Designing a minibinder against a Burkholderiaceae GCN5-related N-acetyltransferase

The chemical problem at this site is that exposed hydrophobic side chains sit among arginines, next to a glycine-containing loop that offers bare backbone. A binder has to cover nonpolar surface while leaving the charged and polar groups either paired or in water. The target is a GCN5-related N-acetyltransferase from Burkholderiaceae, possibly one domain of the full protein, and the binder has 64 residues.

Target sequence: MLIRQLVPSDALSFQALRLSGLKETPTSFASSYEEEVHRSSDDIERQLTKQDDRGVFGAFHDTQLIGIAGLGRENHTKLRHKAFVWGVYVAPEQRGRGVSRVLVSEAIRFAQSVPGITQVNITANACNDVAIRLYSSLGFKQFGLESGSMIVEGKRYDEVHMSLHFEPR

Starting binder: EEYYYLNEDGEEVSEEEYKYYVKEAKEQDKDDLELFLSLGIVKSEEEFKEHLKEHPRFRIKKRR

In silico complex, binder last:
């Protein structure tokens, strides 16, 4: 299994896998299939263009993209010490093999390499015990429960908010 | 027989698969140790091993 940061030439594979996740588990993402299905290749290529303080990581099996995790950074001056992991998804047939763990660990390692970042935040659906246990095992600690964080098909879903704090490099 | 084996996602796997995943994870554990030390989450390999016991990646459970 190969882990690397995605580049603009991965745009179609990235979109395909992300759209699959948005359809499969809409309560795991703030965005929706309908909001993303019409994104242009140019827009996605810009998202995957290398930046020093953010990016998307992919897991590959035999050249096939099978998992993704994004790392973003807060942009406001007072918040730039904070990064966040987003969009963690692994193809169903590739689950149970530590792919999400390796992807999230790589995102954390990337955040640590960025000067000035001292914490990484992540959220998970409060019912997603697998994700919460995984993030706890990587050192994330819950700091909040957001009641009614999202509404999907008229139903409310809660989210846990977790953070990992570390010493700046 | 009387026990069953779980992968990282809590799904039942065979004993052979379990042993394979545990062995495969040893490289990840080395990388995680280095990461945890550099982040200050643990101060020693000993503390990291205690963390792993608190957050087991793989589990064996007894059938009812």
């Amino acid at each position: 299994m190969l882990i690397r940061q995605l580049v603009p030439s991965d745009a179609l594979s990235f979109q395909a896998l992300r759209l699959s996740g948005l359809k499969e588990t809409p309560t795991s993402f703030a965005s929706s299939y309908e909001e993303e299905v019409h994104r242009s290749s140019d827009d996605i290529e810009r998202q995957l263009t290398k930046q020093d303080d953010r990016g998307v990581f992919g897991a590959f099996h035999d050249t096939q993209l099978i998992g993704i995790a994004g790392l973003g950074r807060e942009n406001h001056t007072k918040l730039r010490h904070k990064a966040f992991v987003w969009g963690v998804y692994v193809a169903p047939e590739q689950r149970g093999r530590g792919v999400s763990r390796v992807l999230v660990s790589e995102a954390i390692r990337f955040a640590q390499s960025v000067p000035g970042i001292t914490q990484v935040n992540i959220t998970a659906n409060a019912c997603n015990d697998v994700a919460i246990r995984l993030y706890s095992s990587l050192g994330f600690k819950q700091f909040g429960l957001e009641s009614g964080s999202m509404i999907v098909e008229g139903k409310r879903y809660d989210e846990v908010h977790m953070s990992l704090h570390f010493e700046p490099r | 027989e009387e026990y069953y084996y779980l992968n990282e996602d809590g799904e039942e796997v065979s004993e052979e698969e379990y042993k394979y995943y545990v062995k495969e994870a040893k490289e990840q554990d080395k990388d995680d140790l280095e990461l945890f030390l550099s982040l200050g989450i643990v101060k020693s390999e000993e503390e990291f091993k205690e963390h792993l016991k608190e957050h087991p990646r793989f589990r064996i459970k007894k059938r009812r």

None of these binders has been made or assayed; structures and outcomes alike are computed. Each mutant is built on the baseline, meaning the best design so far, and compared with it.

Mutant 1. E8K+I41K is predicted to strongly disfavor binding. In the baseline, the binder's loop residue E8 forms a salt bridge with target R101 and a hydrogen bond to the backbone of target G98, while binder I41 rests against target L164. The mutant cannot be placed reliably on the target. Lysine plausibly suits neither an arginine neighbor nor a hydrophobic one, but the two edits cannot be judged separately. Both are dropped.

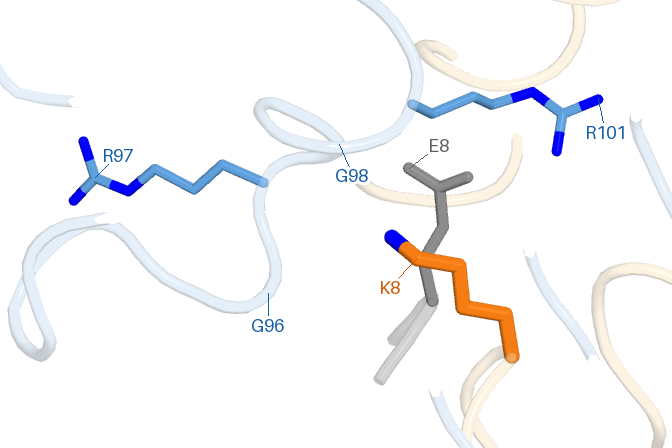
E8K beside target G96, R97, G98 and R101, with the old side chain gray, the new one orange and target residues blue. The close-ups each come from a single predicted structure, whose polar contacts are dashed; the description keeps to bonds found in a majority of the models.

Mutant 2. L39V, predicted call: far better. On the binder's first helix, L39 contacts target I108, Q112 and F166. Valine gives up I108, keeps the other two, and adds target L164 and a hydrogen bond between its backbone and that of target E167. Binder I41 also picks up target G139. The shorter side chain may let this end of the helix settle closer in this background. L39V enters the baseline.

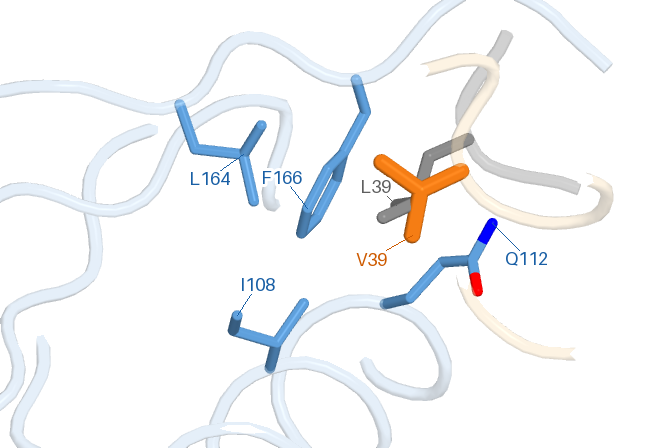
L39V with target I108, Q112, L164 and F166.

Mutant 3. Following Q28M, the binder is expected to bind less tightly. Q28, in the first helix, lies against target V102, whereas methionine only grazes target R97. Binder E8 also loses its hydrogen bond to target G98. A more hydrophobic residue looks reasonable beside a valine, but here it does not keep that contact. Q28 stays.

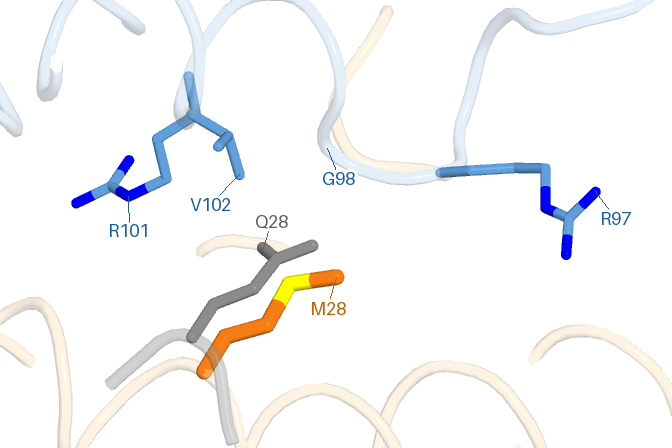
Q28M with target R97, G98, R101 and V102.

Mutant 4. G10W, in a binder loop, is predicted to favor binding. Glycine scarcely reaches target R133, while tryptophan lies against it, and a broad aromatic ring is generally a good partner for arginine. Binder E8 gains packing and a backbone hydrogen bond with target G96, and binder R59 no longer holds its positive charge near R133. Any of these changes could contribute. G10W is carried forward.

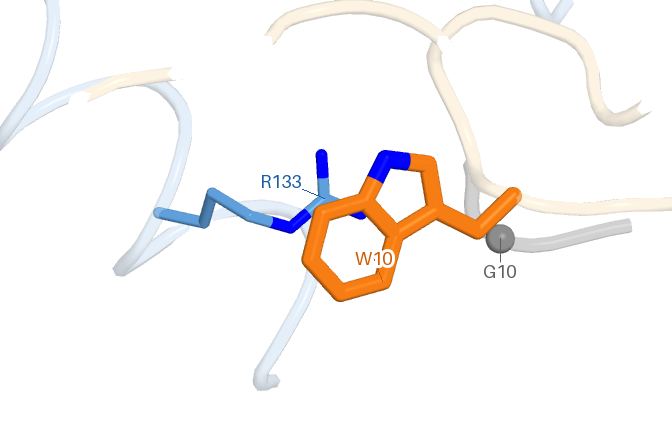
G10W with target R133.

Mutant 5. Y21V+D32L, computed call: better. Both edits are in the first helix. Valine keeps the contact that tyrosine makes with target R97, while leucine trades the aspartate's salt bridge to target R101 for glancing contacts with target R101, S105 and L138. Binder E17 now forms a salt bridge with R97, and binder Y20 leans on the same arginine. Binder E8 contacts target G98 but loses its hydrogen bond there. The fuller enclosure of R97 may outweigh the losses, though this comparison cannot credit either edit alone. Both join the baseline.

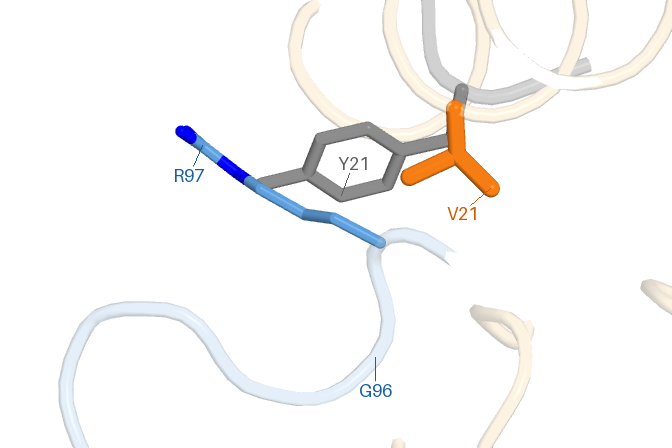
Y21V with target G96 and R97.

Mutant 6. Following L35A, modelled binding is much weaker. From the first helix, L35 spans target S105, I108 and R109, whereas alanine only brushes S105 and R109. Binder V39 also loses target L164 and its hydrogen bond to target E167, and binder I41 loses target G139. Despite some new contacts elsewhere, removing the leucine's bulk seems to unseat this stretch of helix. L35 stays.

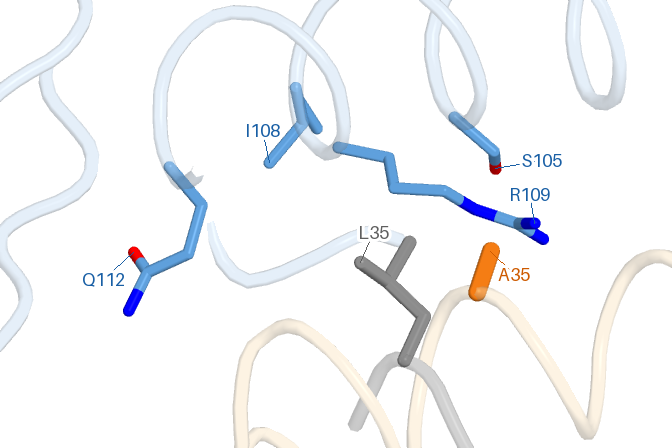
L35A with target S105, I108, R109 and Q112.

Mutant 7. Y20E, in the first helix, is predicted to disfavor binding heavily. The baseline tyrosine lies against target R97, and with glutamate no dependable bound arrangement emerges. An acid near an arginine sounds attractive, but the likely lesson is that charge cannot replace the packing surface of the ring at this position. The baseline keeps Y20.

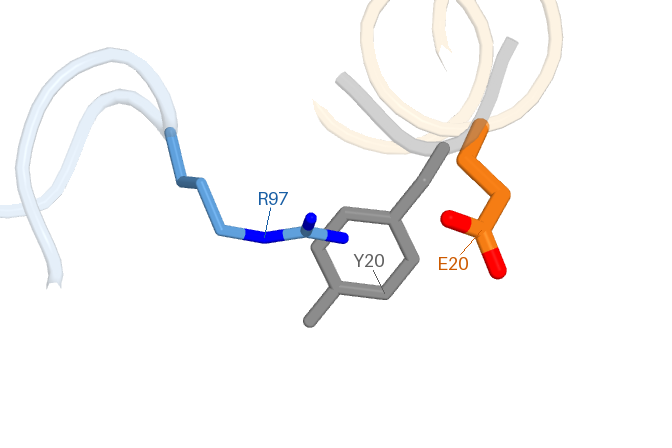
Y20E with target R97.

Mutant 8. V39L, predicted call: better. The restored leucine contacts target I108, Q112 and F166, giving up valine's contact with target L164 and its backbone hydrogen bond to target E167. Binder I41 loosens from target G139 and L164. This reverses the preference in mutant 2, and the contacts alone do not explain why. The binder has since acquired W10, V21 and L32, so the choice appears to depend on background. L39 returns to the baseline.

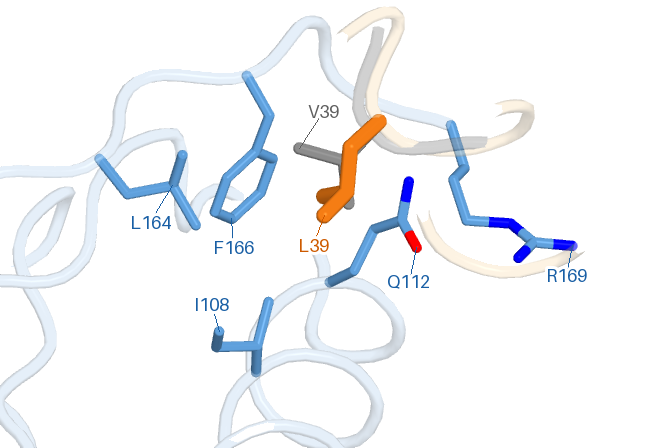
V39L with target I108, Q112, L164, F166 and R169.

Mutant 9. Following L32V, the binder is expected to bind much less tightly. L32 makes only light contact with target R101, S105 and L138, and valine keeps just the latter two. Binder E8 loses target G98, while binder Q28, L35 and H51 gain contacts, so the contacts hardly account for so large a drop. Valine's shorter reach and lower helix propensity may play a part. L32 is retained.

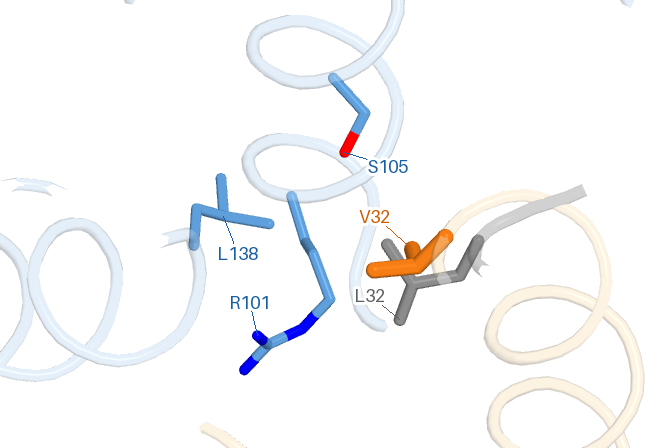
L32V with target R101, S105 and L138.

Mutant 10. R57Q, in a binder loop, is computed to strongly disfavor binding. R57 lies against target R101 despite their like charges, whereas glutamine only skims target L134 and S137. Binder D29 gains a salt bridge to R101, but binder E8 loses its backbone hydrogen bond to target G96 and its packing against G96 and R97. Arginines can stack on each other, and this apparent repulsion may really be a useful contact. R57 stays.

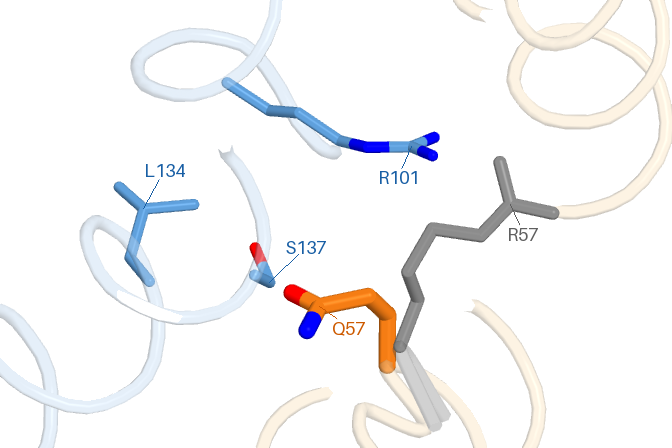
R57Q with target R101, L134 and S137.

Mutant 11. V21Y, predicted call: far worse. Binder V21 sits against target R97, and restoring tyrosine leaves the complex without a trustworthy model. This single edit shows that the choice of valine matters in the current baseline. Earlier designs accommodate tyrosine, so any crowding by the larger ring would have to depend on the rest of the sequence. V21 is kept.

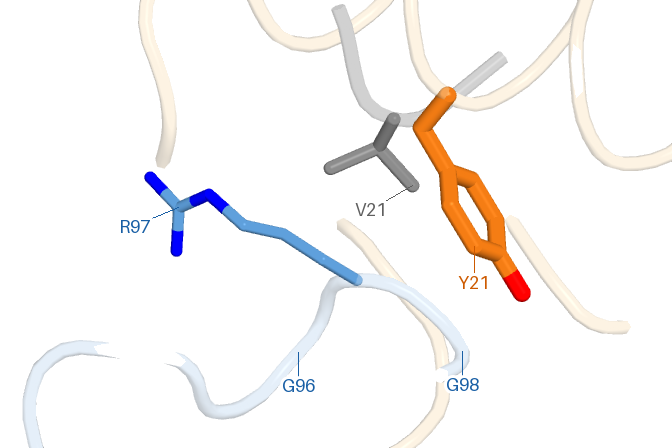
V21Y with target G96, R97 and G98.

Mutant 12. Following D9W+S38Y, predicted binding is far weaker. The binder's loop residue D9 hydrogen-bonds to the backbone of target G96 and contacts target V130. S38, in the first helix, hydrogen-bonds to target Q112 through both backbone and side chain. The mutant has no reliable placement. Large rings probably fit poorly where small polar groups make close bonds, but either edit could be responsible. Neither is kept.

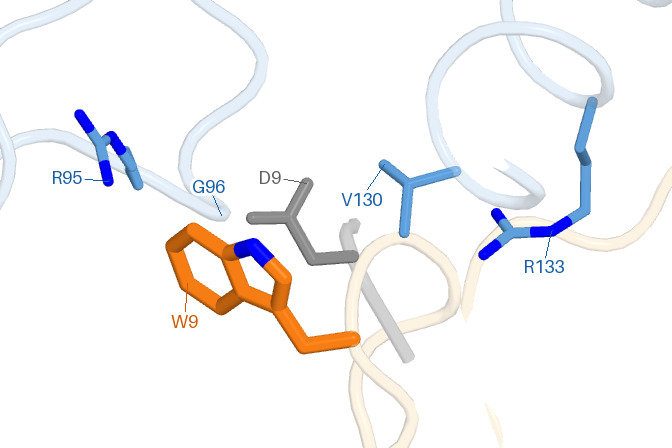
D9W, with the mutant overlaid on the earlier design's pose, beside target R95, G96, V130 and R133.

Mutant 13. N7T is predicted to disfavor binding by a wide margin. The binder's loop residue N7 rests on target G96, which threonine hardly reaches. Its neighbor E8 also loses the backbone hydrogen bond to G96 and its packing against target R97 and G98. Asparagine adopts turn conformations that are difficult for beta-branched threonine, so a change of loop shape is a reasonable inference. N7 stays.

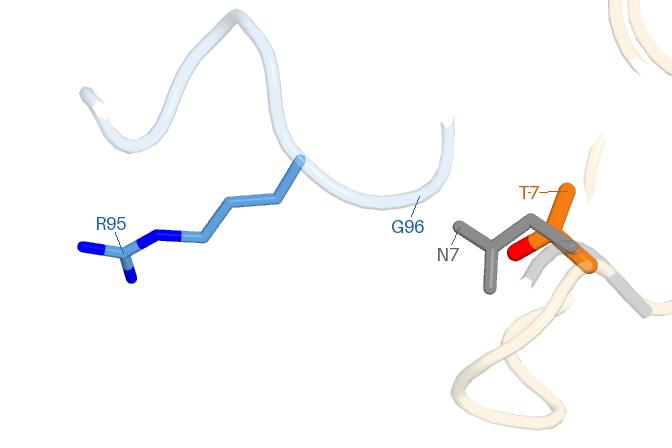
N7T with target R95 and G96.

Mutant 14. I41M, computed call: far worse. In this baseline, binder I41 only grazes target L138, G139 and L164, and methionine makes fuller contact with the latter two. Across the interface, however, binder N7 and E8 shift toward target R133 and V130 and lose contacts with target G96 and R97. The local gain may come at the price of a poorer overall seating. The edit is dropped.

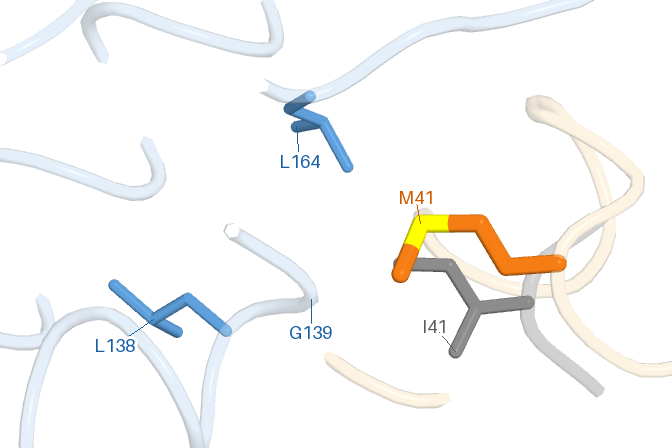
I41M with target L138, G139 and L164.

Mutant 15. Following S38E, the binder is expected to hold the target far less tightly. Glutamate gains a salt bridge to target R109 and keeps the backbone hydrogen bond to target Q112, but the bond from the serine hydroxyl to Q112 disappears. An exposed ion pair competes with water and is apparently a poor exchange for that short polar contact. S38 remains.

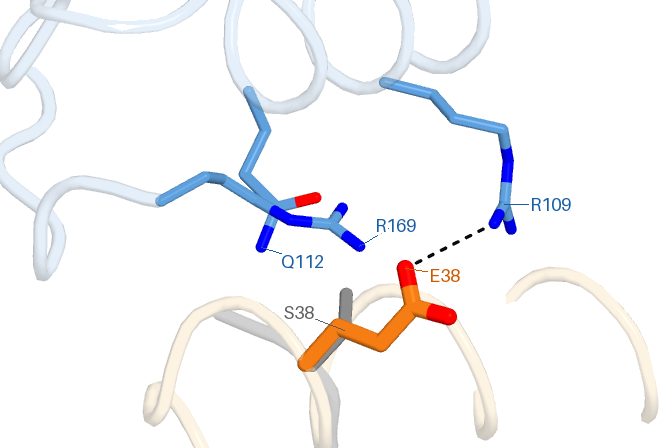
S38E with target R109, Q112 and R169.

Mutant 16. L35V+L39I, on the first helix, is predicted to strongly disfavor binding. In the baseline, L35 contacts target S105 and R109, and L39 contacts target I108, Q112 and F166. No convincing complex is obtained for the mutant. Lost reach at position 35 would agree with mutant 6, although the edits are not separated here. Beta branching at 39 cannot be a general fault, given mutant 2. Both leucines stay.

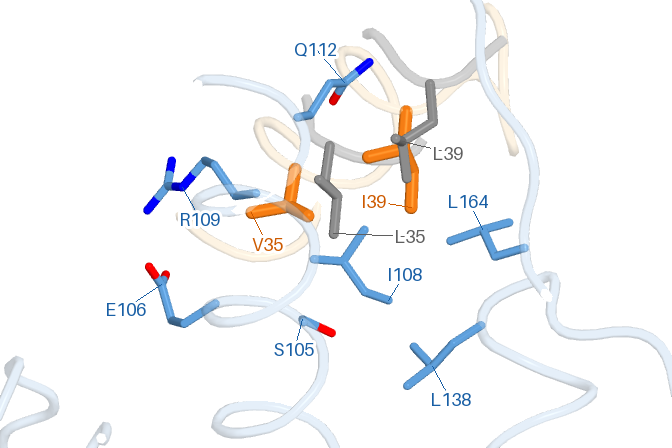
L35V+L39I with target S105, E106, I108, R109, Q112, L138 and L164.

Mutant 17. V21L, predicted call: worse. Leucine still contacts target R97, but binder Y20 and E8 both lose their packing against that arginine, and E8 also loses target G98. Added hydrophobic contacts from binder L32, L35 and I41 evidently do not compensate. In this background, a larger residue at 21 seems to keep its neighbors away from R97. V21 stays.

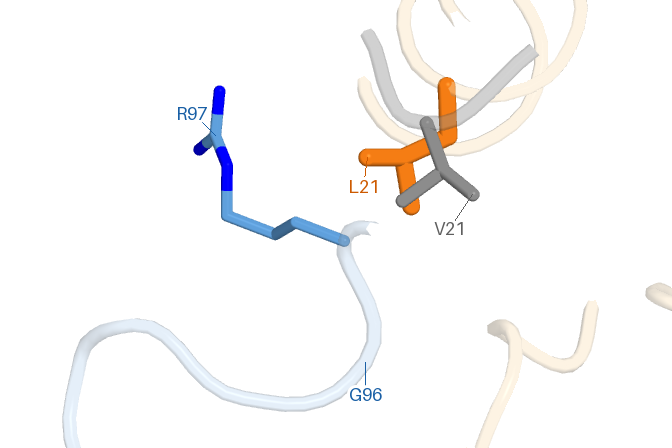
V21L with target G96 and R97.

Mutant 18. Following V21N+I41Y, modelled binding is much weaker. Asparagine only brushes target G96 and R97, where valine sits against R97, and tyrosine turns isoleucine's light touch on target G139 into fuller contact. As in mutant 17, binder E8 and Y20 lose their packing on R97 while contacts grow elsewhere. A loosened hold on the target loop may be the cause, but neither edit can take the blame alone. The baseline stands.

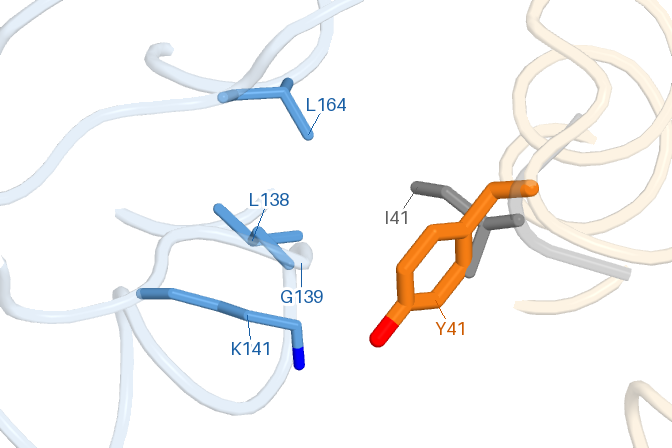
I41Y with target L138, G139, K141 and L164.

The best design overall is mutant 8, which differs from the start by G10W+Y21V+D32L, with position 39 back at leucine. Its predicted binding is far better than that of the start, and its interface is modelled with confidence.

Final binder: EEYYYLNEDWEEVSEEEYKYVVKEAKEQDKDLLELFLSLGIVKSEEEFKEHLKEHPRFRIKKRR

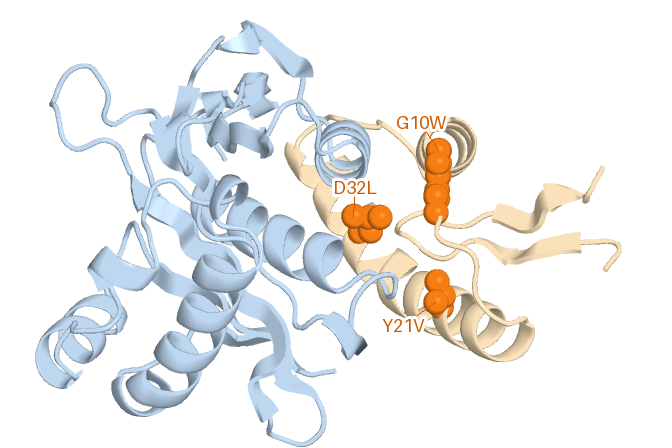
The whole final complex, with the target pale blue, the binder pale orange and the side chains that differ from the start as orange spheres.

The predictions favor a binder that holds the target's G96 to G98 loop closely and packs against the surrounding arginines. In the binder loop, that means N7, E8 and D9 against the target backbone, with E8 paired to target R101 and an aromatic W10 on target R133. Target R97 is best served by an acid at binder position 17, an aromatic ring at 20 and a compact valine at 21. Binder R57 is worth keeping against target R101 despite its charge.

Along the binder's first helix, the predictions favor glutamine at 28, leucine at 32 and 35, and a small hydrogen-bonding serine at 38 facing target Q112. Position 39 suits an aliphatic side chain against target F166, with leucine or valine preferred according to background. They argue against shortening 32 or 35, putting acids at 20 or 38 merely because an arginine is near, and enlarging 21 or replacing I41 in the final background. Extra local contacts repeatedly fail to improve predicted binding when the hold on the target loop slips.